Mutating a nanobody against 2-dehydropantoate 2-reductase

The target is 2-dehydropantoate 2-reductase from Pseudomonadota, possibly a single domain of it.

Target sequence: MLHLTPLHSITFGERDSAAPRARTQAIRDVFAAARFDSVLADNVMQDMWEKFVFITSLASMTCLMRASVGEIVATDEGRALNEAMYGMCAAVSAAAGYPIRAQAHTRGLAFLTQAGSPMTASMLRDLESGGRVEADHIVGDMLRRARAAGVDVWLLRVAHAHLQAYQQRLGRVSRQ

Starting nanobody, numbered sequentially along the chain: EVQLVESGGGLVQAGGSLRLSCVASGITLSKIYNAWYRQPPGNERDWVATIFLKFPFYADSVKGRFTVSRDNAKNTLYLQMNSLEPEDTATYYCWDGKNSIWGQGTLVTVSS

Modelled complex:
């Protein structure tokens, strides 16, 4: 384990103070902190990808179906479609280098297939109230990443197009 | 002892085929979520394929040439690799979603 010295020689430089930067000790401290920050960045990215996969799956499916998880699962194909959507998003995460860990995908899949669940994404509540939805922030971002990785996410494309059509319709209606 | 062991690697000429196996011991392989990755010499680990439930997904570079599959009875994940190219040379790793663990890797060398 690397023993990090406090960055006391840098803390005085709230704006900057790079005065002691020529010292060998300060240089070594910066390298150690950079390595440590890189490990933390990977852990943060893993956590973010796991949440991103779940939130995108929930938002895209509940908005596409205008329904809660339980209502979707109660249909002939809904459970399988929720599973397919999660699988598509999980494959994008895997392609990005962050395969979804056991605890996360077990919990996420259980939530998306829970019979009788009233769960919906906040995006559905916005959509049902006639408000703007941020299709490009969540669903669109996952779709852009899927295209960059070459992952076939056909159902996600359908869900995204549905949200975009809603936003076009909303813009036309509110002008009248 | 809990581990994943890949096998089936080796030296093959361009255009050839190999079938990689990943056998879980001490644990049951996921019936839900598994993947294959590869690490070319001197490079980062790249995603190759994912199998989620019955849905397979492939990197563009291997689509149409590679097939991922799982045999639950044999507790084994497979990667069938056809029409191999020198660019497929790498150490191949399986990943198991049930236990969130990596295998030790098997080397595939494709000669031109």
């Amino acid at each position: 384990m690397l023993h990090l010295t406090p960055l006391h020689s840098i803390t005085f430089g709230e704006r900057d103070s790079a005065a002691p930067r020529a010292r060998t000790q300060a240089i070594r401290d910066v390298f150690a902190a950079a390595r440590f920050d890189s490990v933390l960045a990977d852990n943060v990215m893993q956590d973010m990808w796991e949440k991103f996969v779940f939130i995108t799956s929930l938002a895209s499916m509940t908005c596409l179906m205008r329904a809660s998880v339980g209502e979707i699962v109660a249909t002939d194909e809904g459970r399988a479609l929720n599973e397919a959507m999660y699988g598509m998003c999980a494959a994008v995460s895997a392609a990005a280098g962050y395969p979804i860990r056991a605890q996360a995908h077990t919990r996420g899949l259980a939530f998306l297939t829970q019979a009788g669940s009233p769960m919906t994404a906040s995006m559905l509540r916005d959509l049902e109230s006639g408000g703007r939805v941020e299709a490009d922030h969540i669903v669109g971002d996952m779709l852009r990443r899927a295209r960059a990785a070459g992952v076939d996410v056909w159902l996600l494309r359908v869900a995204h197009a549905h949200l975009q059509a809603y936003q076009q319709r909303l813009g036309r209606v509110s002008r009248q | 002892e809990v581990q994943l062991v890949e096998s089936g690697g080796g030296l093959v000429q361009a255009g050839g085929s190999l079938r990689l196996s990943c056998v879980a011991s001490g644990i049951t392989l996921s019936k839900i979520y598994n993947a294959w990755y590869r690490q070319p010499p001197g490079n980062e680990r790249d995603w190759v394929a994912t199998i989620f439930l019955k849905f397979p997904f492939y990197a563009d570079s291997v689509k149409g040439r590679f097939t991922v599959s799982r045999d639950n009875a044999k507790n084994t994940l497979y990667l069938q690799m056809n029409s191999l190219e020198p660019e497929d040379t790498a150490t191949y790793y399986c990943w198991d979603g049930k236990n969130s663990i990596w295998g030790q890797g098997t080397l595939v060398t494709v000669s031109s």

All structures and outcomes here are computed predictions, and none has been confirmed by experiment.

Round 1. What do T50→S, F52→L and L53→N do in the binder's CDR2? Result: Predicted affinity decreases sharply. The original residues pack against the target, T50 on A91, F52 on Y86, G87 and L109, and L53 on E83. The variant has no reliable pose, perhaps because it offers less nonpolar surface.

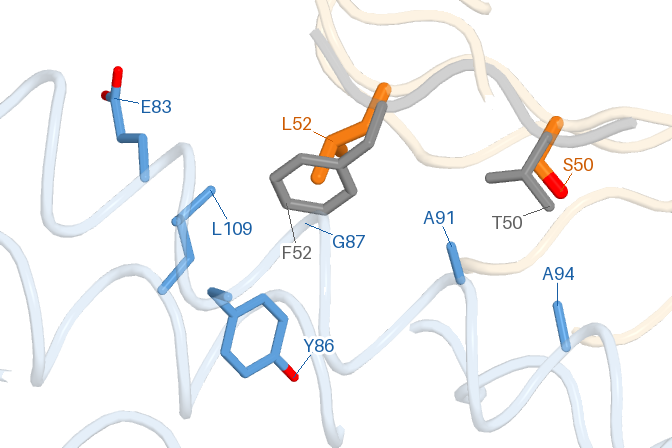
F52→L and T50→S near target Y86, G87 and A91, with old side chains gray, new ones orange and target residues blue. Here and below, any dashes link polar atoms that lie close in one sampled model; the discussion ignores those that don't recur across predictions.

Round 2. How does the starting design respond to L53→K in CDR2 and S100→F in CDR3? Result: A large predicted loss follows. Lysine could in principle pair with target E83, but phenylalanine cannot replace serine's hydrogen bond to the target's A102 backbone. No dependable complex emerges.

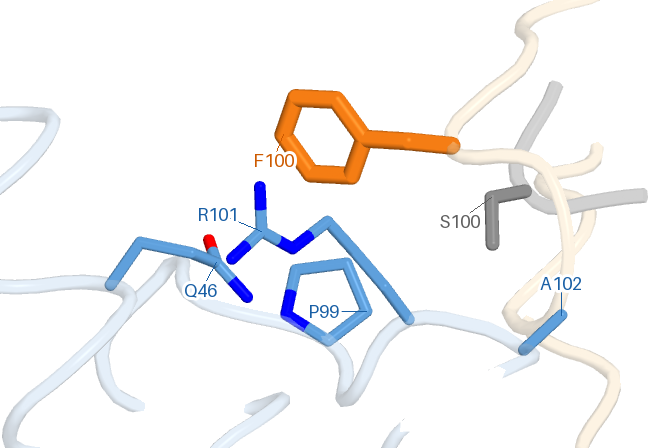
S100→F near target P99, R101 and A102.

Round 3. What happens with G97→S and K98→D in CDR3? Result: The pair is predicted to be very damaging. G97 hydrogen-bonds through its backbone to target H105, while K98 only grazes target A102 and H105. With the variant's placement uncertain, contacts cannot explain the loss.

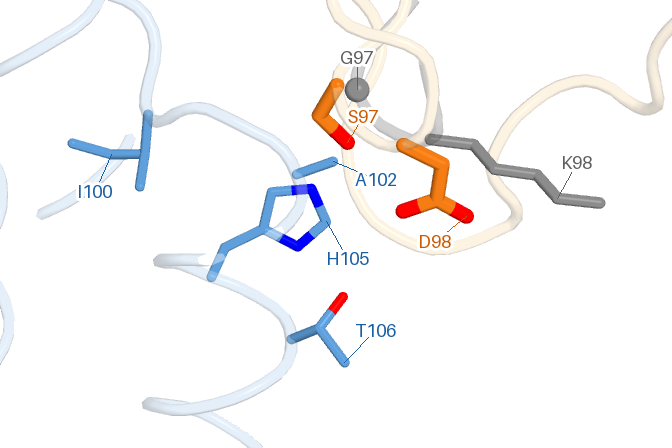
G97→S and K98→D near target A102 and H105.

Round 4. What about F52→Y and F57→V in CDR2, with K98→L? Result: Predicted affinity is much lower. The binder adopts a different pose, with Y52 hydrogen-bonding to the target's A84 backbone and L98 resting on target E83. Position 57 leaves target G87, M88 and A91 for A94 and A95, suggesting that the original fit is disrupted.

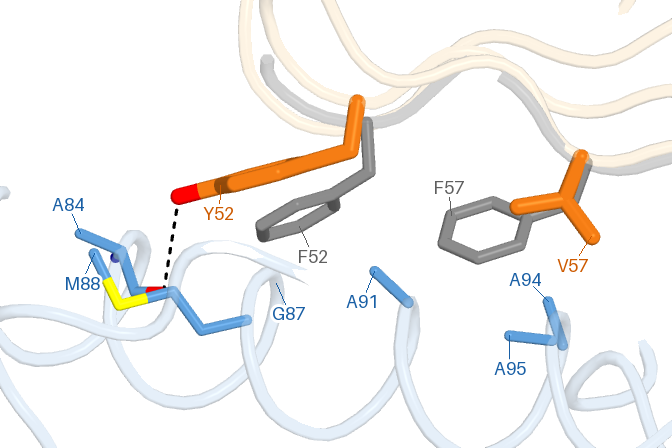
F52→Y and F57→V near target A84, G87 and A94, with the old binder overlaid on the new pose.

Round 5. How do F55→Y in CDR2, G97→D and S100→W fare? Result: They bring a heavy predicted loss. F55 originally rests on target A84, and the small residues at 97 and 100 both form hydrogen bonds. Larger ones might crowd CDR3, but no trustworthy pose shows this.

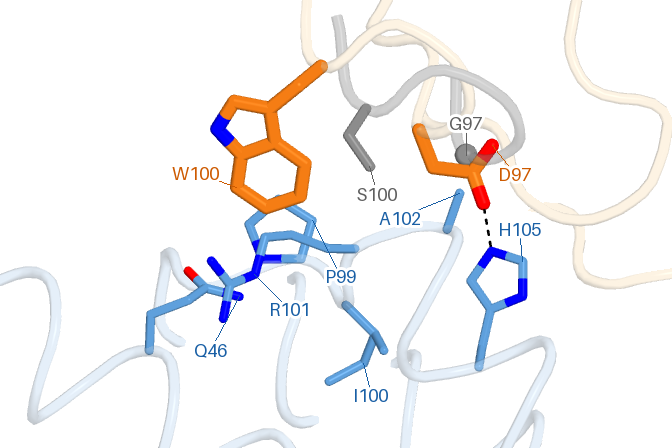
S100→W and G97→D near target R101, A102 and H105.

Round 6. What follows from F55→N, F57→M and Y58→R in CDR2? Result: Predicted affinity decreases steeply, with no settled pose. Y58 only brushes target G150, but the phenylalanines cover target A84, G87, M88 and A91, a nonpolar stretch that may suit flat rings.

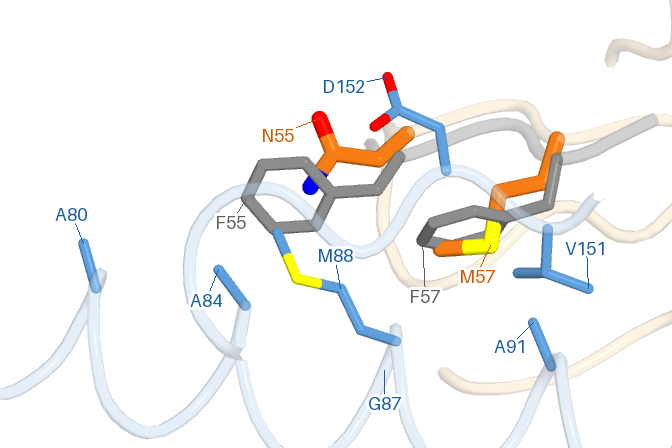
F57→M and F55→N near target A84, M88 and A91.

Round 7. What if F52→L and G97→D accompany W95→F in CDR3? Result: The combination is predicted to be highly damaging, and its placement is unclear. Shrinking F52 and W95, which packs on target P99 and I100, may weaken two hydrophobic patches at once.

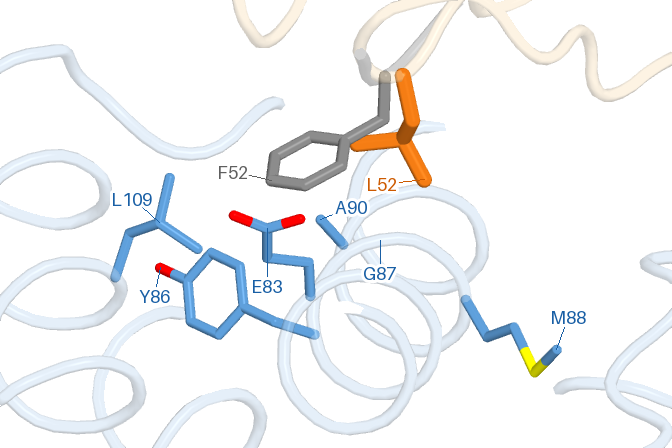
F52→L near target Y86, G87 and L109.

Round 8. What is the effect of I32→V in CDR1 with S100→D? Result: Predicted affinity increases, and this becomes the best design so far. D100 keeps the contact with target R101 and the hydrogen bond to the A102 backbone, and now also packs on A102. Its negative charge may suit the nearby arginine. The shorter V32 only skims target H105 and L109, while binder W95 loses target I100 and binder W102 loses target P99. Neither mutation is tested alone, but both carry forward.

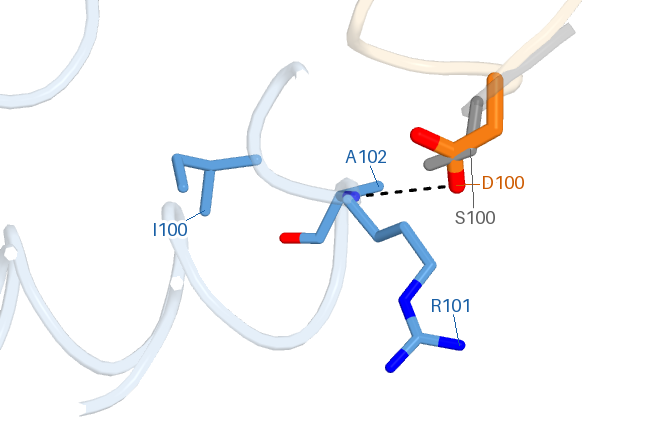
S100→D beside target I100, R101 and A102.

Round 9. On this background, what do T50→V, F52→T and F57→W do? Result: Predicted affinity is far lower, and the pose is unresolved. Threonine probably cannot span target Y86, G87 and L109 as F52 does, and tryptophan may fit poorly over target M88.

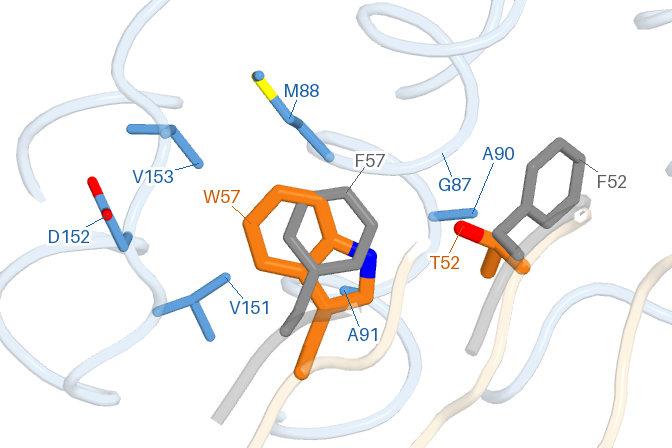
F57→W and F52→T near target G87, M88 and A91.

Round 10. How do Y33→D and N34→T in CDR1 fare with K98→D? Result: The predicted loss is large, with no credible pose. N34 and K98 make little contact, but Y33 hydrogen-bonds to the backbone of target A90 and I100 and packs on P99 and H105. Aspartate probably lacks that reach.

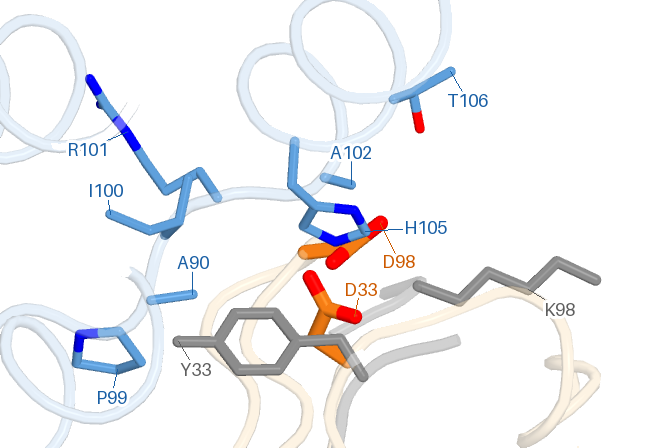
Y33→D and K98→D near target A90, I100 and H105.

Round 11. What comes of T50→I, F55→W and G97→N? Result: Predicted affinity decreases greatly. T50 meets target A91, F55 now meets target E83 and A84, and G97 bonds to target H105. Each replacement is bulkier, so crowding is plausible, though the variant cannot be placed reliably.

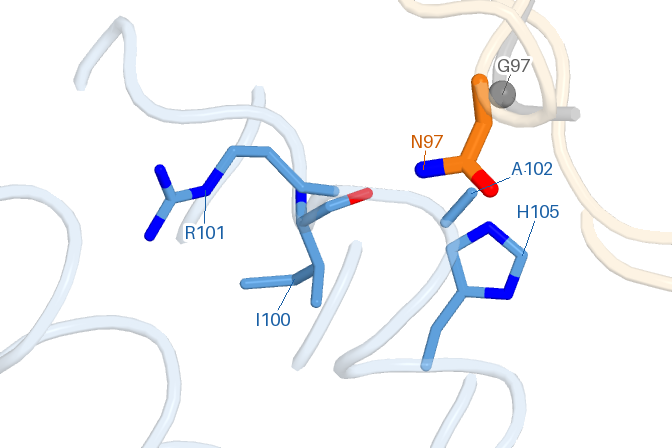
G97→N near target A102 and H105.

Round 12. What does pairing T50→W with W95→L do? Result: It is predicted to be severely damaging, leaving the binding mode uncertain. Tryptophan may not fit where threonine meets target A91, and leucine offers target P99 no ring to stack against.

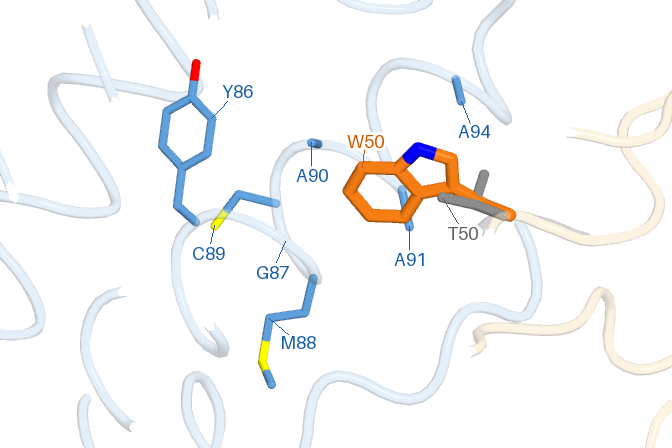
T50→W near target G87, A90 and A91.

Round 13. How does CDR3 take W95→R and G97→V? Result: Predicted affinity is much lower. Arginine brings charge to the contact with nonpolar target P99, and branched valine could restrict the backbone that bonds to target H105. No firm pose confirms either idea.

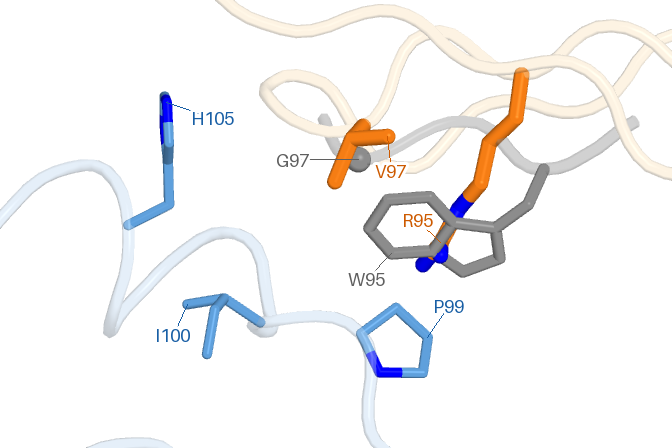
G97→V and W95→R near target P99 and H105.

Round 14. What about V32→R with F57→M? Result: This gives a major predicted loss and no convincing pose. A long, charged residue replaces a light contact with target H105 and L109, and a flexible chain replaces the ring over target G87, M88 and A91. Either could be responsible.

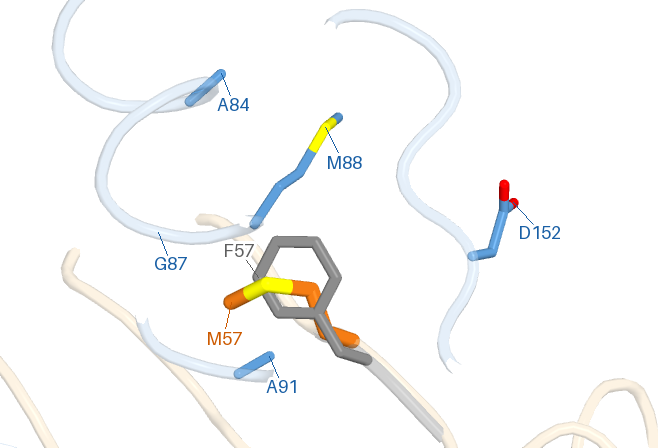
F57→M near target G87, M88 and A91.

Round 15. What happens when L53→N, F55→Y and F57→V are combined? Result: Predicted affinity decreases drastically, and the placement is doubtful. Tyrosine retains the ring beside target E83 and A84, but the other mutations remove nonpolar surface that packs on target E83, G87, M88 and A91.

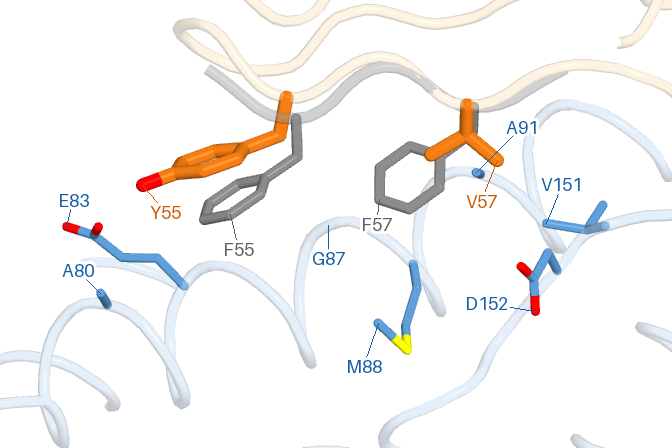
F57→V and F55→Y near target E83, M88 and A91.

Round 16. How does CDR2 respond to F52→D, F57→D and A59→W? Result: The set is predicted to be very damaging, with no clear pose. A59 scarcely reaches target G150. The aspartates replace rings on the helix around target G87, where burying charge would probably be costly.

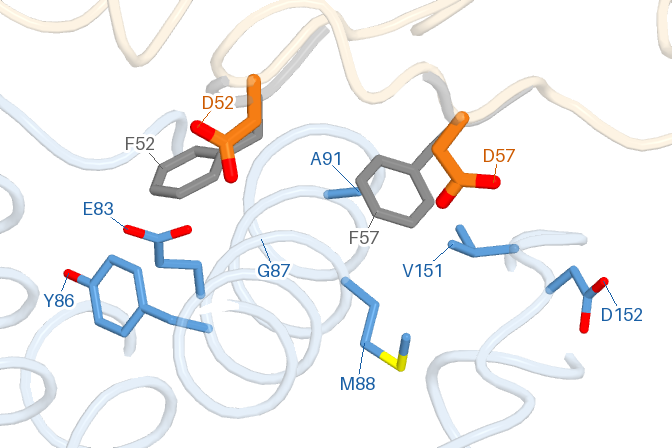
F52→D and F57→D near target Y86, G87 and M88.

Round 17. What do F52→N, F57→Y and W95→F produce? Result: Predicted affinity is far lower. Y57 and F95 keep their predecessors' contacts, while N52 hydrogen-bonds to target H105 but gives up Y86 and L109. Binder Y33 and T50 lose target A90 and A91, respectively. New packing by binder V32 and W102 apparently does not compensate.

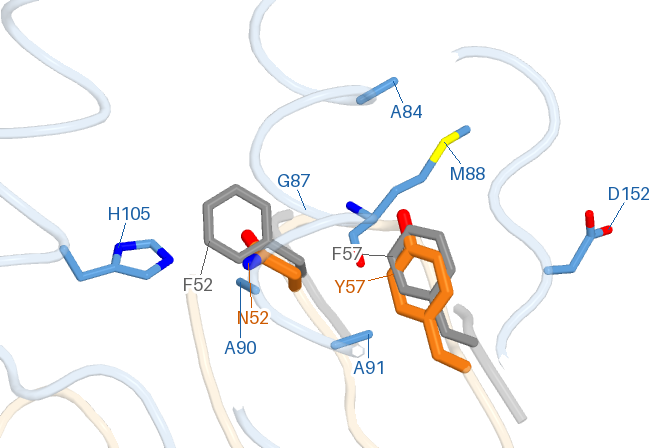
F57→Y and F52→N near target G87, M88 and H105.

Round 18. What is the effect of F55→Y, G97→S and K98→D together? Result: They are predicted to be advantageous, and all are kept. Y55 retains the packing on target E83 and A84, adds A80, and hydrogen-bonds to E83 and the A80 backbone, as its new hydroxyl allows. S97 maintains a hydrogen bond to target H105, which binder V32 and F52 now pack against. D98 remains peripheral, and binder Y33 loses both hydrogen bonds to the target backbone. Each mutation appeared in earlier losing combinations, so the benefit seems to depend on context.

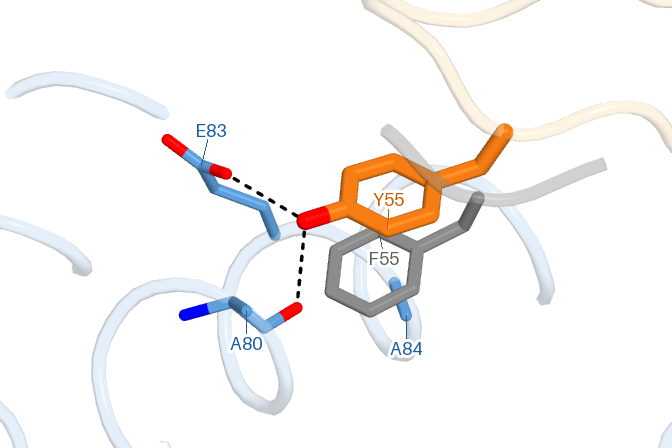
F55→Y beside target A80, E83 and A84.

The best design overall carries I32→V, F55→Y, G97→S, K98→D and S100→D. Its modelled interface is confident, and its predicted affinity is much higher than that of the starting nanobody.

Final sequence: EVQLVESGGGLVQAGGSLRLSCVASGITLSKVYNAWYRQPPGNERDWVATIFLKYPFYADSVKGRFTVSRDNAKNTLYLQMNSLEPEDTATYYCWDSDNDIWGQGTLVTVSS

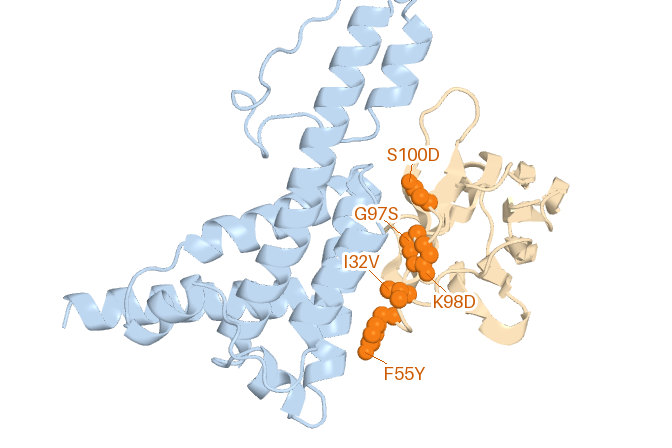
The final complex, with the target pale blue, the binder pale orange and the mutated side chains as orange spheres.

What does this target want from a binder? The predictions favor aromatic cover for its alanine-rich helix: binder F52 over Y86 and G87, F57 over G87, M88 and A91, and Y55 adding hydrogen bonds at A80 and E83, with nonpolar L53 alongside. The binder's framework contributes too, with Y37 and W47 on target A94, D60 bonding to target G150, and K63 forming a salt bridge with target D152. Around target P99, I100 and H105, the predictions favor binder rings at 33 and 95, a modest hydrophobic residue at 32 and a small residue at 97. Aspartate fits at binder 98 and 100, though neither is a main contact in the final model.

The predictions argue against replacing binder F52, F57, W95 or Y33, changing T50, or putting anything larger than serine at 97 or an aromatic residue at 100. Every mutation came in a group, so these preferences are inferences from combinations.